The target is dynein light chain roadblock, from Euteleostomi.

Target sequence: MLSLFQAEAEYSVEETLKTLQNQEGFQGFIIINKEGIVIRSSLDIESARQYACHVHRLVMKTRSTMQVIEPQSDLTILKVLSKKNEILIAPDKDYLVIIIQDPSD

Starting nanobody, numbered sequentially along the chain: QVQLVESGGGLVQAGDSLRLSCAASGLKIIILGMGWFRQAPGREREFVASIMLILGSAYGTDSVKGRFAISRDNAKNTMYLQMNSLKPEDTAVYYCAASQGGYSGGHYDYWGQGTQVTVSS

Predicted structure:
């Protein structure tokens, strides 16, 4: 089991999110808690809630599937690639970070 | 394409400090996690520390806990590893790695070429 240690106290989530929003290909972000509630987002509230609801359900189902197929593994990333965008879904402790961007391929 | 370049390695005495840097470029895609690995001669590459780039969550292996700290410069795509109280067993080539997702024991998609850290008694 990997041990945790604290990042430096000066890490700024707000500055990080500003920098992210300026990257080429960036379309949006949503951060949700373990209950599927939107904590932060670059999208309007209605869109953010739609993403939160559906992504939360998708992650729950994916984790359930992983428990059957590979029970000693944790979900690290879920990528959904469509014609117009790529959705990156990354668990981070008690949060889920959702990034919407232009397709990488 | 993402390109990772490590720097800051060198020869030091036991008890000294070093700060490694990892500069990332080629930012057409979003990277969500970065980490440090090390490989001593004749040994398998091992995980050292990692950071989730959006929320700043950090992880580290037990042998470096309390001695190493990981951080990021928000204005630059640069991750740092502050290494304090260095021991001869920390001697290794240190590699920077990046991933679009999980990095605490997960898969990393991009790797640097490494920087040598040598700690003498």
């Amino acid at each position: 089991m990997l041990s945790l240690f604290q990042a430096e106290a000066e890490y700024s989530v707000e500055e990080t999110l500003k920098t992210l929003q300026n990257q080429e290909g960036f379309q949006g972000f949503i951060i949700i808690n373990k209950e599927g509630i939107v904590i932060r987002s670059s999208l309007d509230i209605e869109s953010a809630r739609q993403y939160a609801c559906h992504v939360h359900r998708l992650v729950m189902k994916t984790r359930s599937t992983m428990q059957v197929i590979e029970p000693q593994s944790d979900l690290t990333i879920l990528k959904v690639l469509s014609k117009k965008n790529e959705i990156l879904i990354a668990p981070d402790k008690d949060y889920l970070v959702i990034i919407i961007q232009d397709p990488s391929d | 394409q993402v390109q990772l370049v490590e720097s800051g390695g060198g020869l030091v005495q036991a008890g000294d400090s070093l700060r490694l840097s990892c500069a990332a470029s080629g930012l057409k895609i979003i990277i969500l996690g970065m980490g440090w690995f090390r490989q001593a001669p004749g040994r398998e590459r091992e995980f050292v520390a990692s950071i989730m780039l959006i929320l700043g969550s950090a992880y580290g292996t037990d042998s470096v806990k309390g001695r190493f700290a990981i951080s990021r410069d928000n204005a630059k795509n640069t991750m740092y590893l502050q290494m304090n109280s260095l021991k001869p067993e920390d001697t290794a080539v240190y590699y920077c790695a990046a991933s679009q997702g999980g990095y605490s024991g997960g898969h990393y998609d991009y790797w640097g070429q490494g920087t040598q850290v040598t700690v003498s008694s």

All structures and binding effects here are computed, and only experiments could confirm them.

## Variant 1

Taking the starting nanobody as the template (the best design so far), what do p.Ala58Val in CDR2 and p.Gln100Arg and p.Gly102Leu in CDR3 do?

Prediction: They are expected to hurt, so the template stays. Gln100 gives up its hydrogen bond to target Lys79, and Arg100 bonds to target Ser104 instead. Leu102 packs against target Ala90 and Val97 but loses glycine's backbone bond to Thr76, while Val58 only grazes target Ala7. The pose shifts, and the new packing apparently cannot repay the lost bonds.

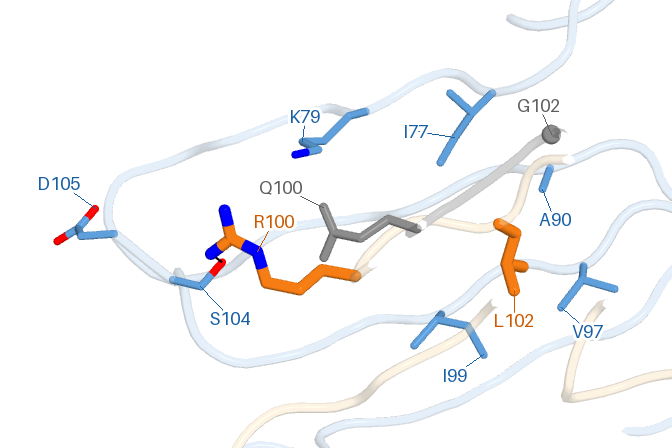
Binder p.Gln100Arg and p.Gly102Leu near target Lys79, Ala90 and Val97, with old side chains gray, new ones orange and target residues blue. Only one of the repeated predictions is pictured each time, with dashes for its possible hydrogen bonds; some don't hold up in repeat predictions, and the text doesn't count them.

## Variant 2

How does CDR2 respond to p.Ile51Leu, p.Leu53Tyr, p.Leu55Met and p.Ala58Ser?

Prediction: The calculation disfavors this variant. Met55 keeps leucine's partners and adds target Ile31, Ser58 bonds to target Glu8, and Tyr53 preserves a backbone bond to target Tyr11. However, Leu51 loses isoleucine's packing against that tyrosine, and binder Tyr59 leaves target Lys93. These losses may outweigh the gains.

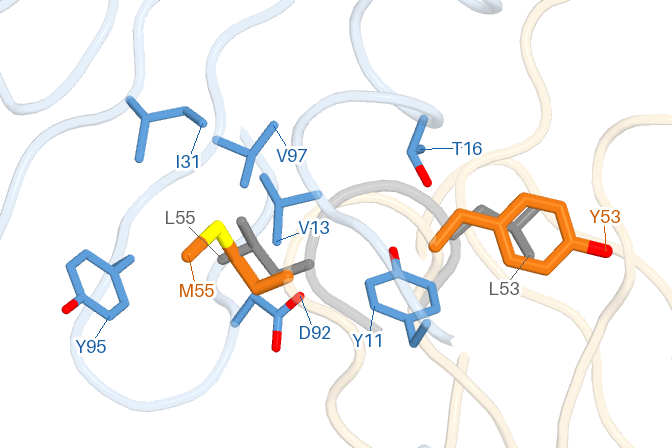
Binder p.Leu55Met and p.Leu53Tyr with target Tyr11, Ile31, Tyr95 and Val97.

## Variant 3

What follows from p.Ile54Trp, p.Ser57Gln, p.Ala58Trp and p.Tyr59Met, all in CDR2?

Prediction: They are predicted to destabilize the complex. The tryptophans add packing, with target Ile31 at position 54 and target Phe5 and Ala9 at 58, but the pose moves. Gln57 trades serine's bond to target Asp92 for one to Lys93, Met59 leaves that lysine, and binder Leu55 loses target Val97. The extra bulk may unseat the loop.

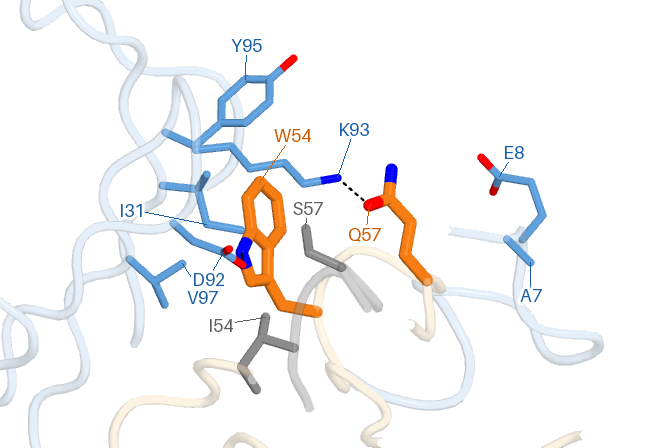
Binder p.Ile54Trp and p.Ser57Gln near target Ile31, Asp92, Lys93 and Val97.

## Variant 4

What is the effect of p.Leu32Tyr in CDR1 with p.Gly102Ala and p.Ser104Tyr in CDR3?

Prediction: This set is expected to hurt. None of the new residues holds a steady contact, so Leu32's packing on target Leu88 and Ile99 and Gly102's bond to target Thr76 go unreplaced. Tyrosine's hydroxyl may suit that nonpolar patch poorly.

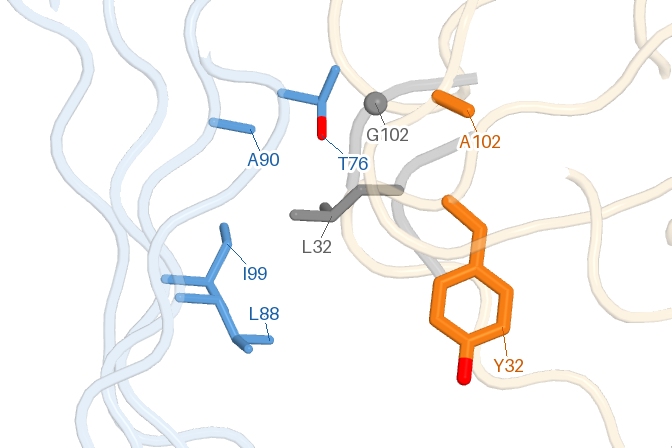
Binder p.Leu32Tyr and p.Gly102Ala with target Thr76, Leu88 and Ile99.

## Variant 5

How do the CDR2 mutations p.Met52Ser, p.Leu53Val, p.Ser57Phe and p.Ala58Val fare?

Prediction: The calculation favors them, and this variant becomes the template. Ser52 replaces methionine's packing on target Asp92 with a hydrogen bond. Phe57 gives up serine's bond to that aspartate and lies against target Asp92, Lys93 and Tyr95. Val53 keeps the backbone bond to target Tyr11, and Val58 packs on target Phe5. Moving the hydroxyl to 52 plausibly frees 57 for aromatic packing.

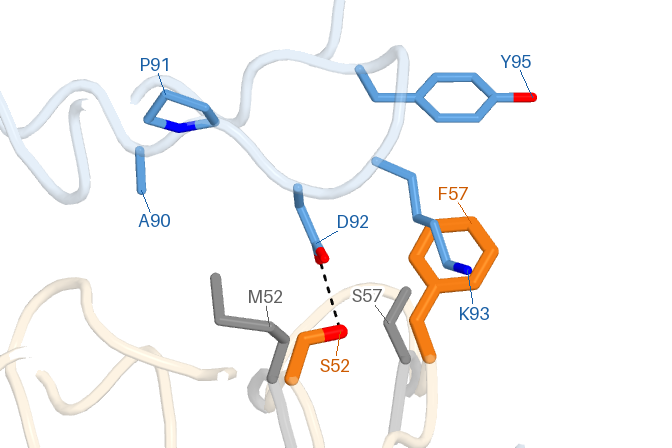
Binder p.Ser57Phe and p.Met52Ser beside target Asp92, Lys93 and Tyr95.

## Variant 6

What happens with p.Leu27Asp in CDR1, p.Ser52Pro and p.Leu55Tyr in CDR2, and p.Gly105Asp in CDR3?

Prediction: They are expected to hurt greatly, and no reliable binding mode emerges. Proline cannot supply Ser52's bond to target Asp92, and tyrosine may crowd Leu55's site beside target Tyr95 and Val97. Without a dependable structure, these explanations are tentative.

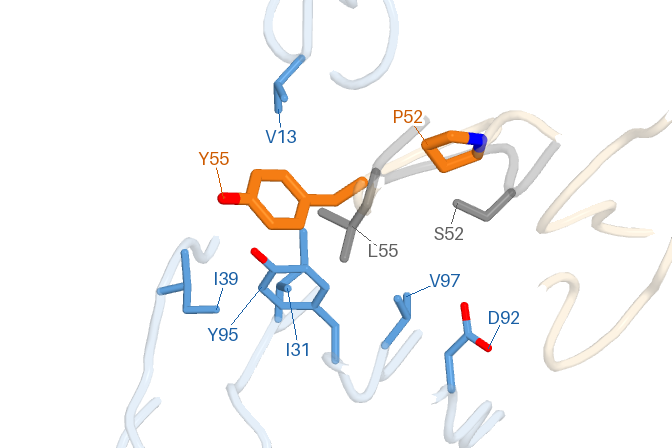
Binder p.Leu55Tyr and p.Ser52Pro with target Ile31, Asp92, Tyr95 and Val97.

## Variant 7

What about p.Ile51Leu, p.Ile54Val and p.Leu55Ala in CDR2, plus p.Gly101Ser in CDR3?

Prediction: The variant is strongly disfavored by the calculation, which cannot place it with confidence. In the template, Ile51 rests on target Tyr11, and both Ile54 and Leu55 on target Val97. Shortening the latter pair probably leaves hydrophobic surface uncovered.

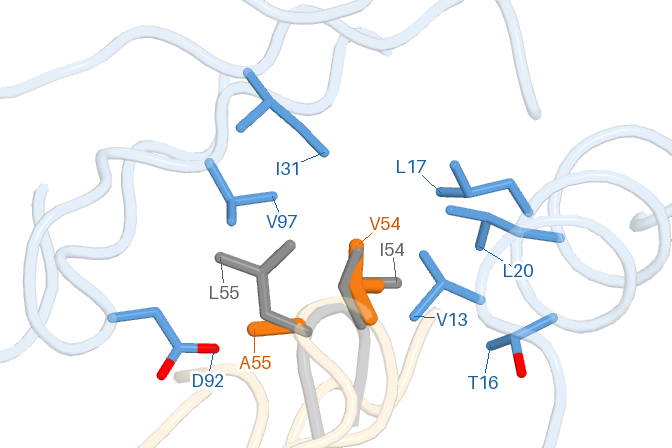
Binder p.Ile54Val and p.Leu55Ala near target Leu20, Ile31 and Val97.

## Variant 8

How does p.Ile54Val fare alongside p.Leu27Ile in CDR1, p.Tyr59Arg in CDR2 and p.Ser104Asn in CDR3?

Prediction: The calculation finds little difference, and the template is kept. Val54 still packs on target Val97, suggesting that this mutation alone does not explain variant 7. Ile27 loses a backbone bond to target Gln23, and Arg59 drops tyrosine's packing on target Leu4 and Lys93. Asn104 may compensate by reaching target Pro91 and the Lys93 backbone.

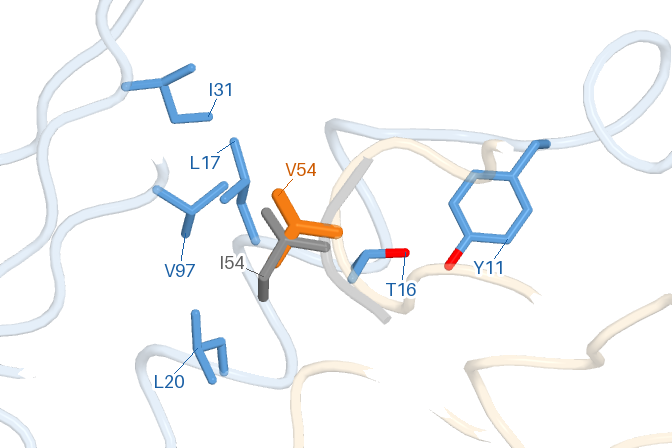
Binder p.Ile54Val among target Thr16, Leu17, Leu20 and Val97.

## Variant 9

What do p.Ile29Gly and p.Leu32Phe in CDR1 do with p.Tyr103Val and p.His107Asn in CDR3?

Prediction: They are predicted to stabilize the complex, giving a new template. Leu32 packed only on target Ile99, whereas Phe32 also covers Ile77, Leu88 and Ala90, a nonpolar surface suited to its ring. Val103 keeps tyrosine's contact with target Asp92, and positions 29 and 107 make little or no contact. Binder Tyr59 gains a bond to target Asp92, although binder Gln100 loses its bond to target Lys79.

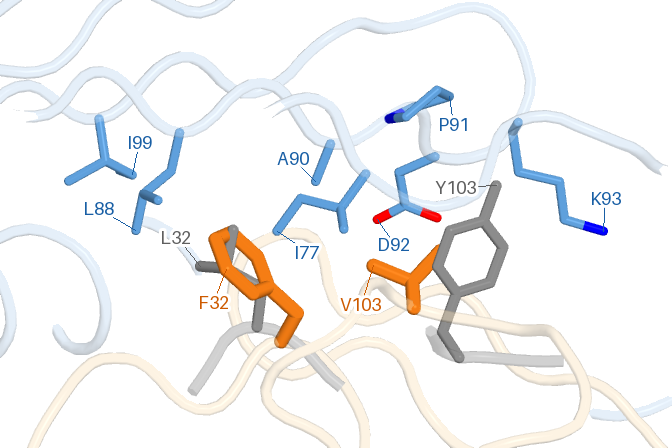
Binder p.Leu32Phe and p.Tyr103Val with target Ile77, Leu88, Asp92 and Ile99.

## Variant 10

What comes of p.Gly29Lys in CDR1, p.Ile54Thr and p.Gly56Pro in CDR2, and p.Ser104Arg in CDR3?

Prediction: A large destabilization of the complex is predicted. Arg104 forms a salt bridge with target Asp74, and Pro56 meets target Glu8 and Ala9. But Thr54 loses isoleucine's packing on target Thr16, and binder Ile51 and Val53 both release target Tyr11. Proline's rigid backbone or threonine's polarity may disturb CDR2.

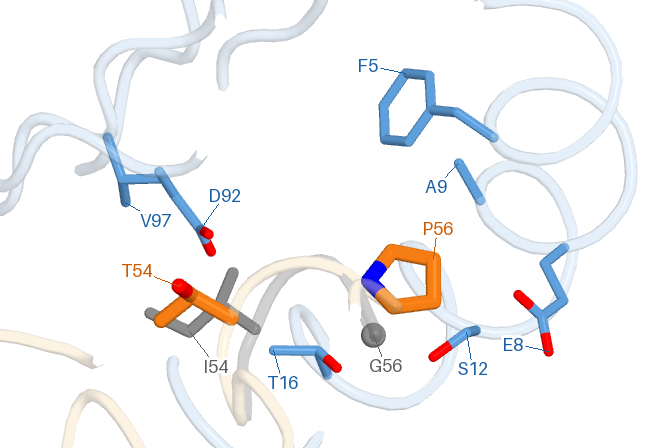
Binder p.Ile54Thr and p.Gly56Pro near target Glu8, Ala9, Thr16 and Val97.

## Variant 11

What results from p.Phe32Leu in CDR1 with p.Gln100Arg and p.Gly101Asn in CDR3?

Prediction: These mutations are expected to help, and all three enter the template. Asn101 keeps glycine's backbone bond to target Thr76 and adds one to Lys79, whose amine suits an amide partner. Binder Ile54 now packs on target Leu20 and bonds through its backbone to Thr16. Leu32 only brushes the patch that phenylalanine covered, so the ring appears dispensable, and Arg100, like glutamine before it, makes little contact.

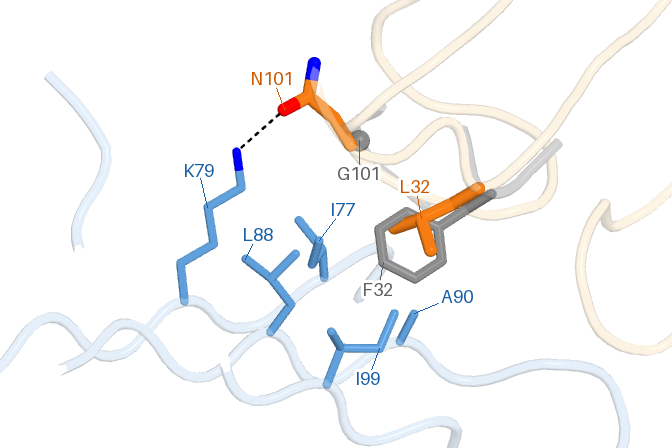
Binder p.Phe32Leu and p.Gly101Asn with target Ile77, Lys79 and Ile99.

## Variant 12

How do p.Gly29Asn in CDR1, p.Gly56Leu in CDR2 and p.Arg100Lys in CDR3 compare?

Prediction: They are disfavored by the calculation. Leu56 gains packing on target Ser12 and Thr16, but Asn29 lacks glycine's backbone bond to target Gln23, and Lys100 stays as peripheral as arginine. The glycines may allow backbone shapes that matter more than added packing.

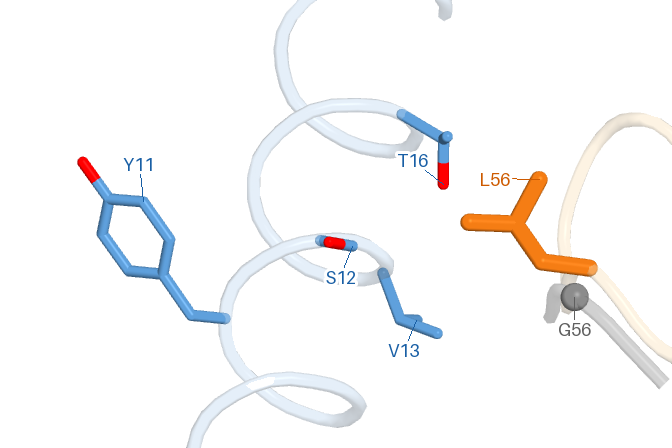
Binder p.Gly56Leu beside target Tyr11, Ser12 and Thr16.

## Variant 13

What is the effect of p.Ile54Leu and p.Phe57Tyr in CDR2 with p.Asn101Ala in CDR3?

Prediction: They are expected to hurt badly. Ala101 packs on target Ile77 but forfeits the bonds to Thr76 and Lys79. Leu54 keeps target Leu20 without the Thr16 bond, and Tyr57 loses target Phe5 and Tyr95. The pose shifts, and binder Tyr59 loses its hydrogen bonds. These modest chemical changes seem to loosen several anchors together.

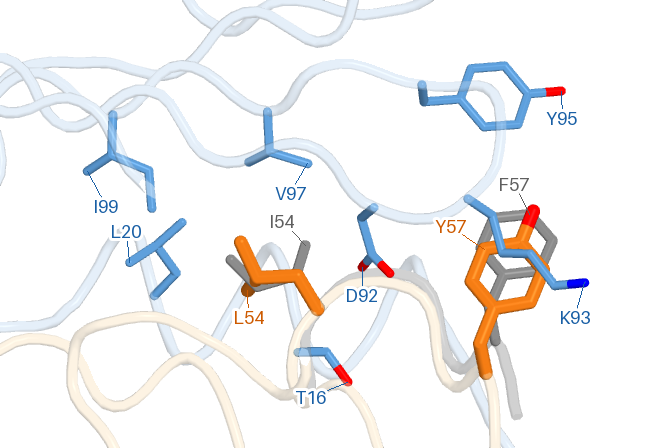
Binder p.Ile54Leu and p.Phe57Tyr near target Thr16, Leu20, Lys93 and Tyr95.

## Variant 14

What follows from p.Ile30Met in CDR1, p.Ile51Tyr and p.Val58Leu in CDR2, and p.Val103Asn in CDR3?

Prediction: The calculation strongly disfavors them and yields no trustworthy arrangement. All four original residues touch the target: Ile30 at Leu20 and Ile99, Ile51 at Tyr11, Val58 at Lys93, and Val103 at Asp92. Their compact, branched shapes may matter, but no single cause can be identified.

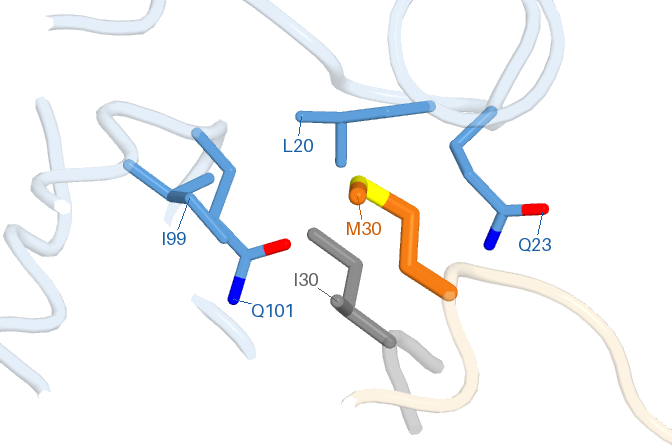
Binder p.Ile30Met, laid onto the template's pose, near target Leu20 and Ile99.

## Variant 15

How does the template take p.Leu32Ile in CDR1, p.Ile54Trp in CDR2 and p.Asn101Met in CDR3?

Prediction: They are predicted to destabilize the complex greatly. Trp54 packs widely, from target Thr16 and Leu20 to Phe29 and Ile99, while Ile32 touches as lightly as leucine. Met101 loses the bonds to target Thr76 and Lys79, and binder framework residue Asn74 leaves target Thr16 and Thr19. Extensive packing apparently does not replace these polar links.

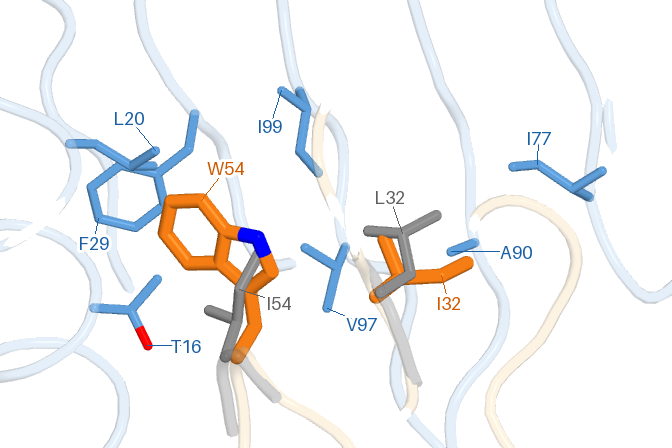
Binder p.Ile54Trp and p.Leu32Ile with target Thr16, Leu20, Phe29 and Ile99.

## Variant 16

What about p.Ile30Leu in CDR1, p.Leu55His in CDR2, and p.Ser104Ala and p.Gly105Glu in CDR3?

Prediction: This combination is expected to hurt severely, leaving the docking uncertain. Leu55 sits among target Ile31, Asp92, Tyr95 and Val97, a largely nonpolar site that histidine may fit poorly. Leu30 could also upset isoleucine's packing on target Leu20 and Ile99. The two original CDR3 residues only skim target Thr76.

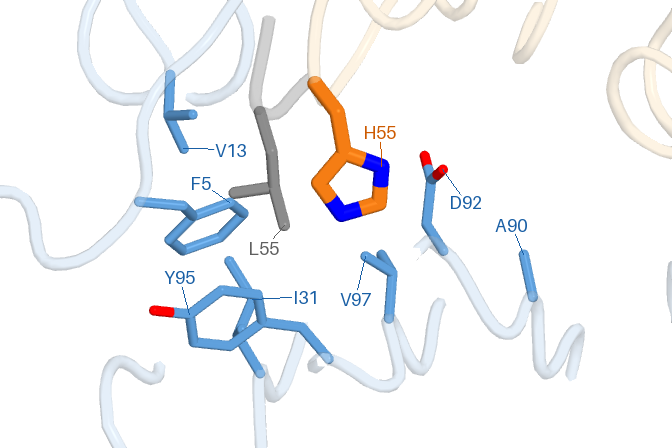
Binder p.Leu55His among target Ile31, Asp92, Tyr95 and Val97.

## Variant 17

What do p.Ser52Gly and p.Leu55Pro in CDR2 do with p.Ser104Ala in CDR3?

Prediction: They are heavily disfavored by the calculation, with no dependable complex. Glycine removes the hydroxyl that bonds to target Asp92, while proline shortens the side chain facing target Ile31 and Val97 and constrains the loop. Either change could be responsible.

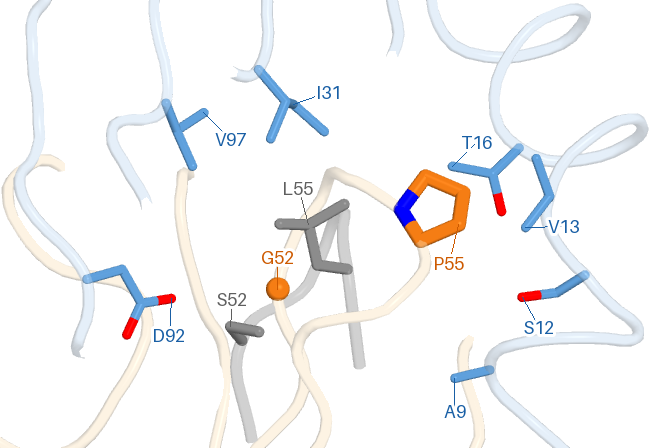
Binder p.Leu55Pro and p.Ser52Gly near target Ile31, Asp92 and Val97.

## What the target favors

The best design is variant 11, which also carries forward variants 5 and 9, apart from Phe32. It is predicted to bind far better than the starting nanobody, with a confidently modelled interface.

Final sequence: QVQLVESGGGLVQAGDSLRLSCAASGLKGIILGMGWFRQAPGREREFVASISVILGFVYGTDSVKGRFAISRDNAKNTMYLQMNSLKPEDTAVYYCAASRNGVSGGNYDYWGQGTQVTVSS

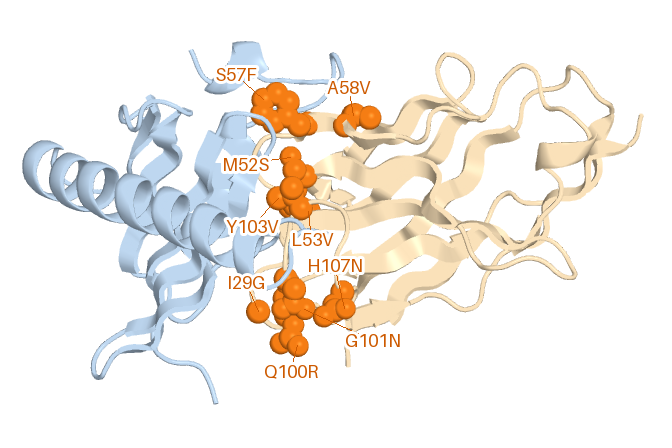
The final complex, with the target pale blue, the binder pale orange and side chains that differ from the start as orange spheres.

The predictions favor an interface centered on CDR2, with aliphatic side chains against the target's nonpolar surface: binder Leu55 on target Ile31, Tyr95 and Val97, binder Ile54 on target Leu20, and binder Ile51 on target Tyr11. In CDR1, Ile30 covers target Leu20 and Ile99. Around target Asp92 and Lys93, they favor a small hydroxyl at binder position 52, phenylalanine at 57 and hydrogen bonding from Tyr59. An amide at binder position 101 suits target Lys79, and framework Asn74 bonds to target Thr19.

They disfavor variants that replace Leu55, put proline into CDR2 or tryptophan at 54, swap Asn101 for a nonpolar residue, or add side chains at Gly29 and Gly56. Because the mutations come in groups, each of these preferences is an inference rather than an isolated effect.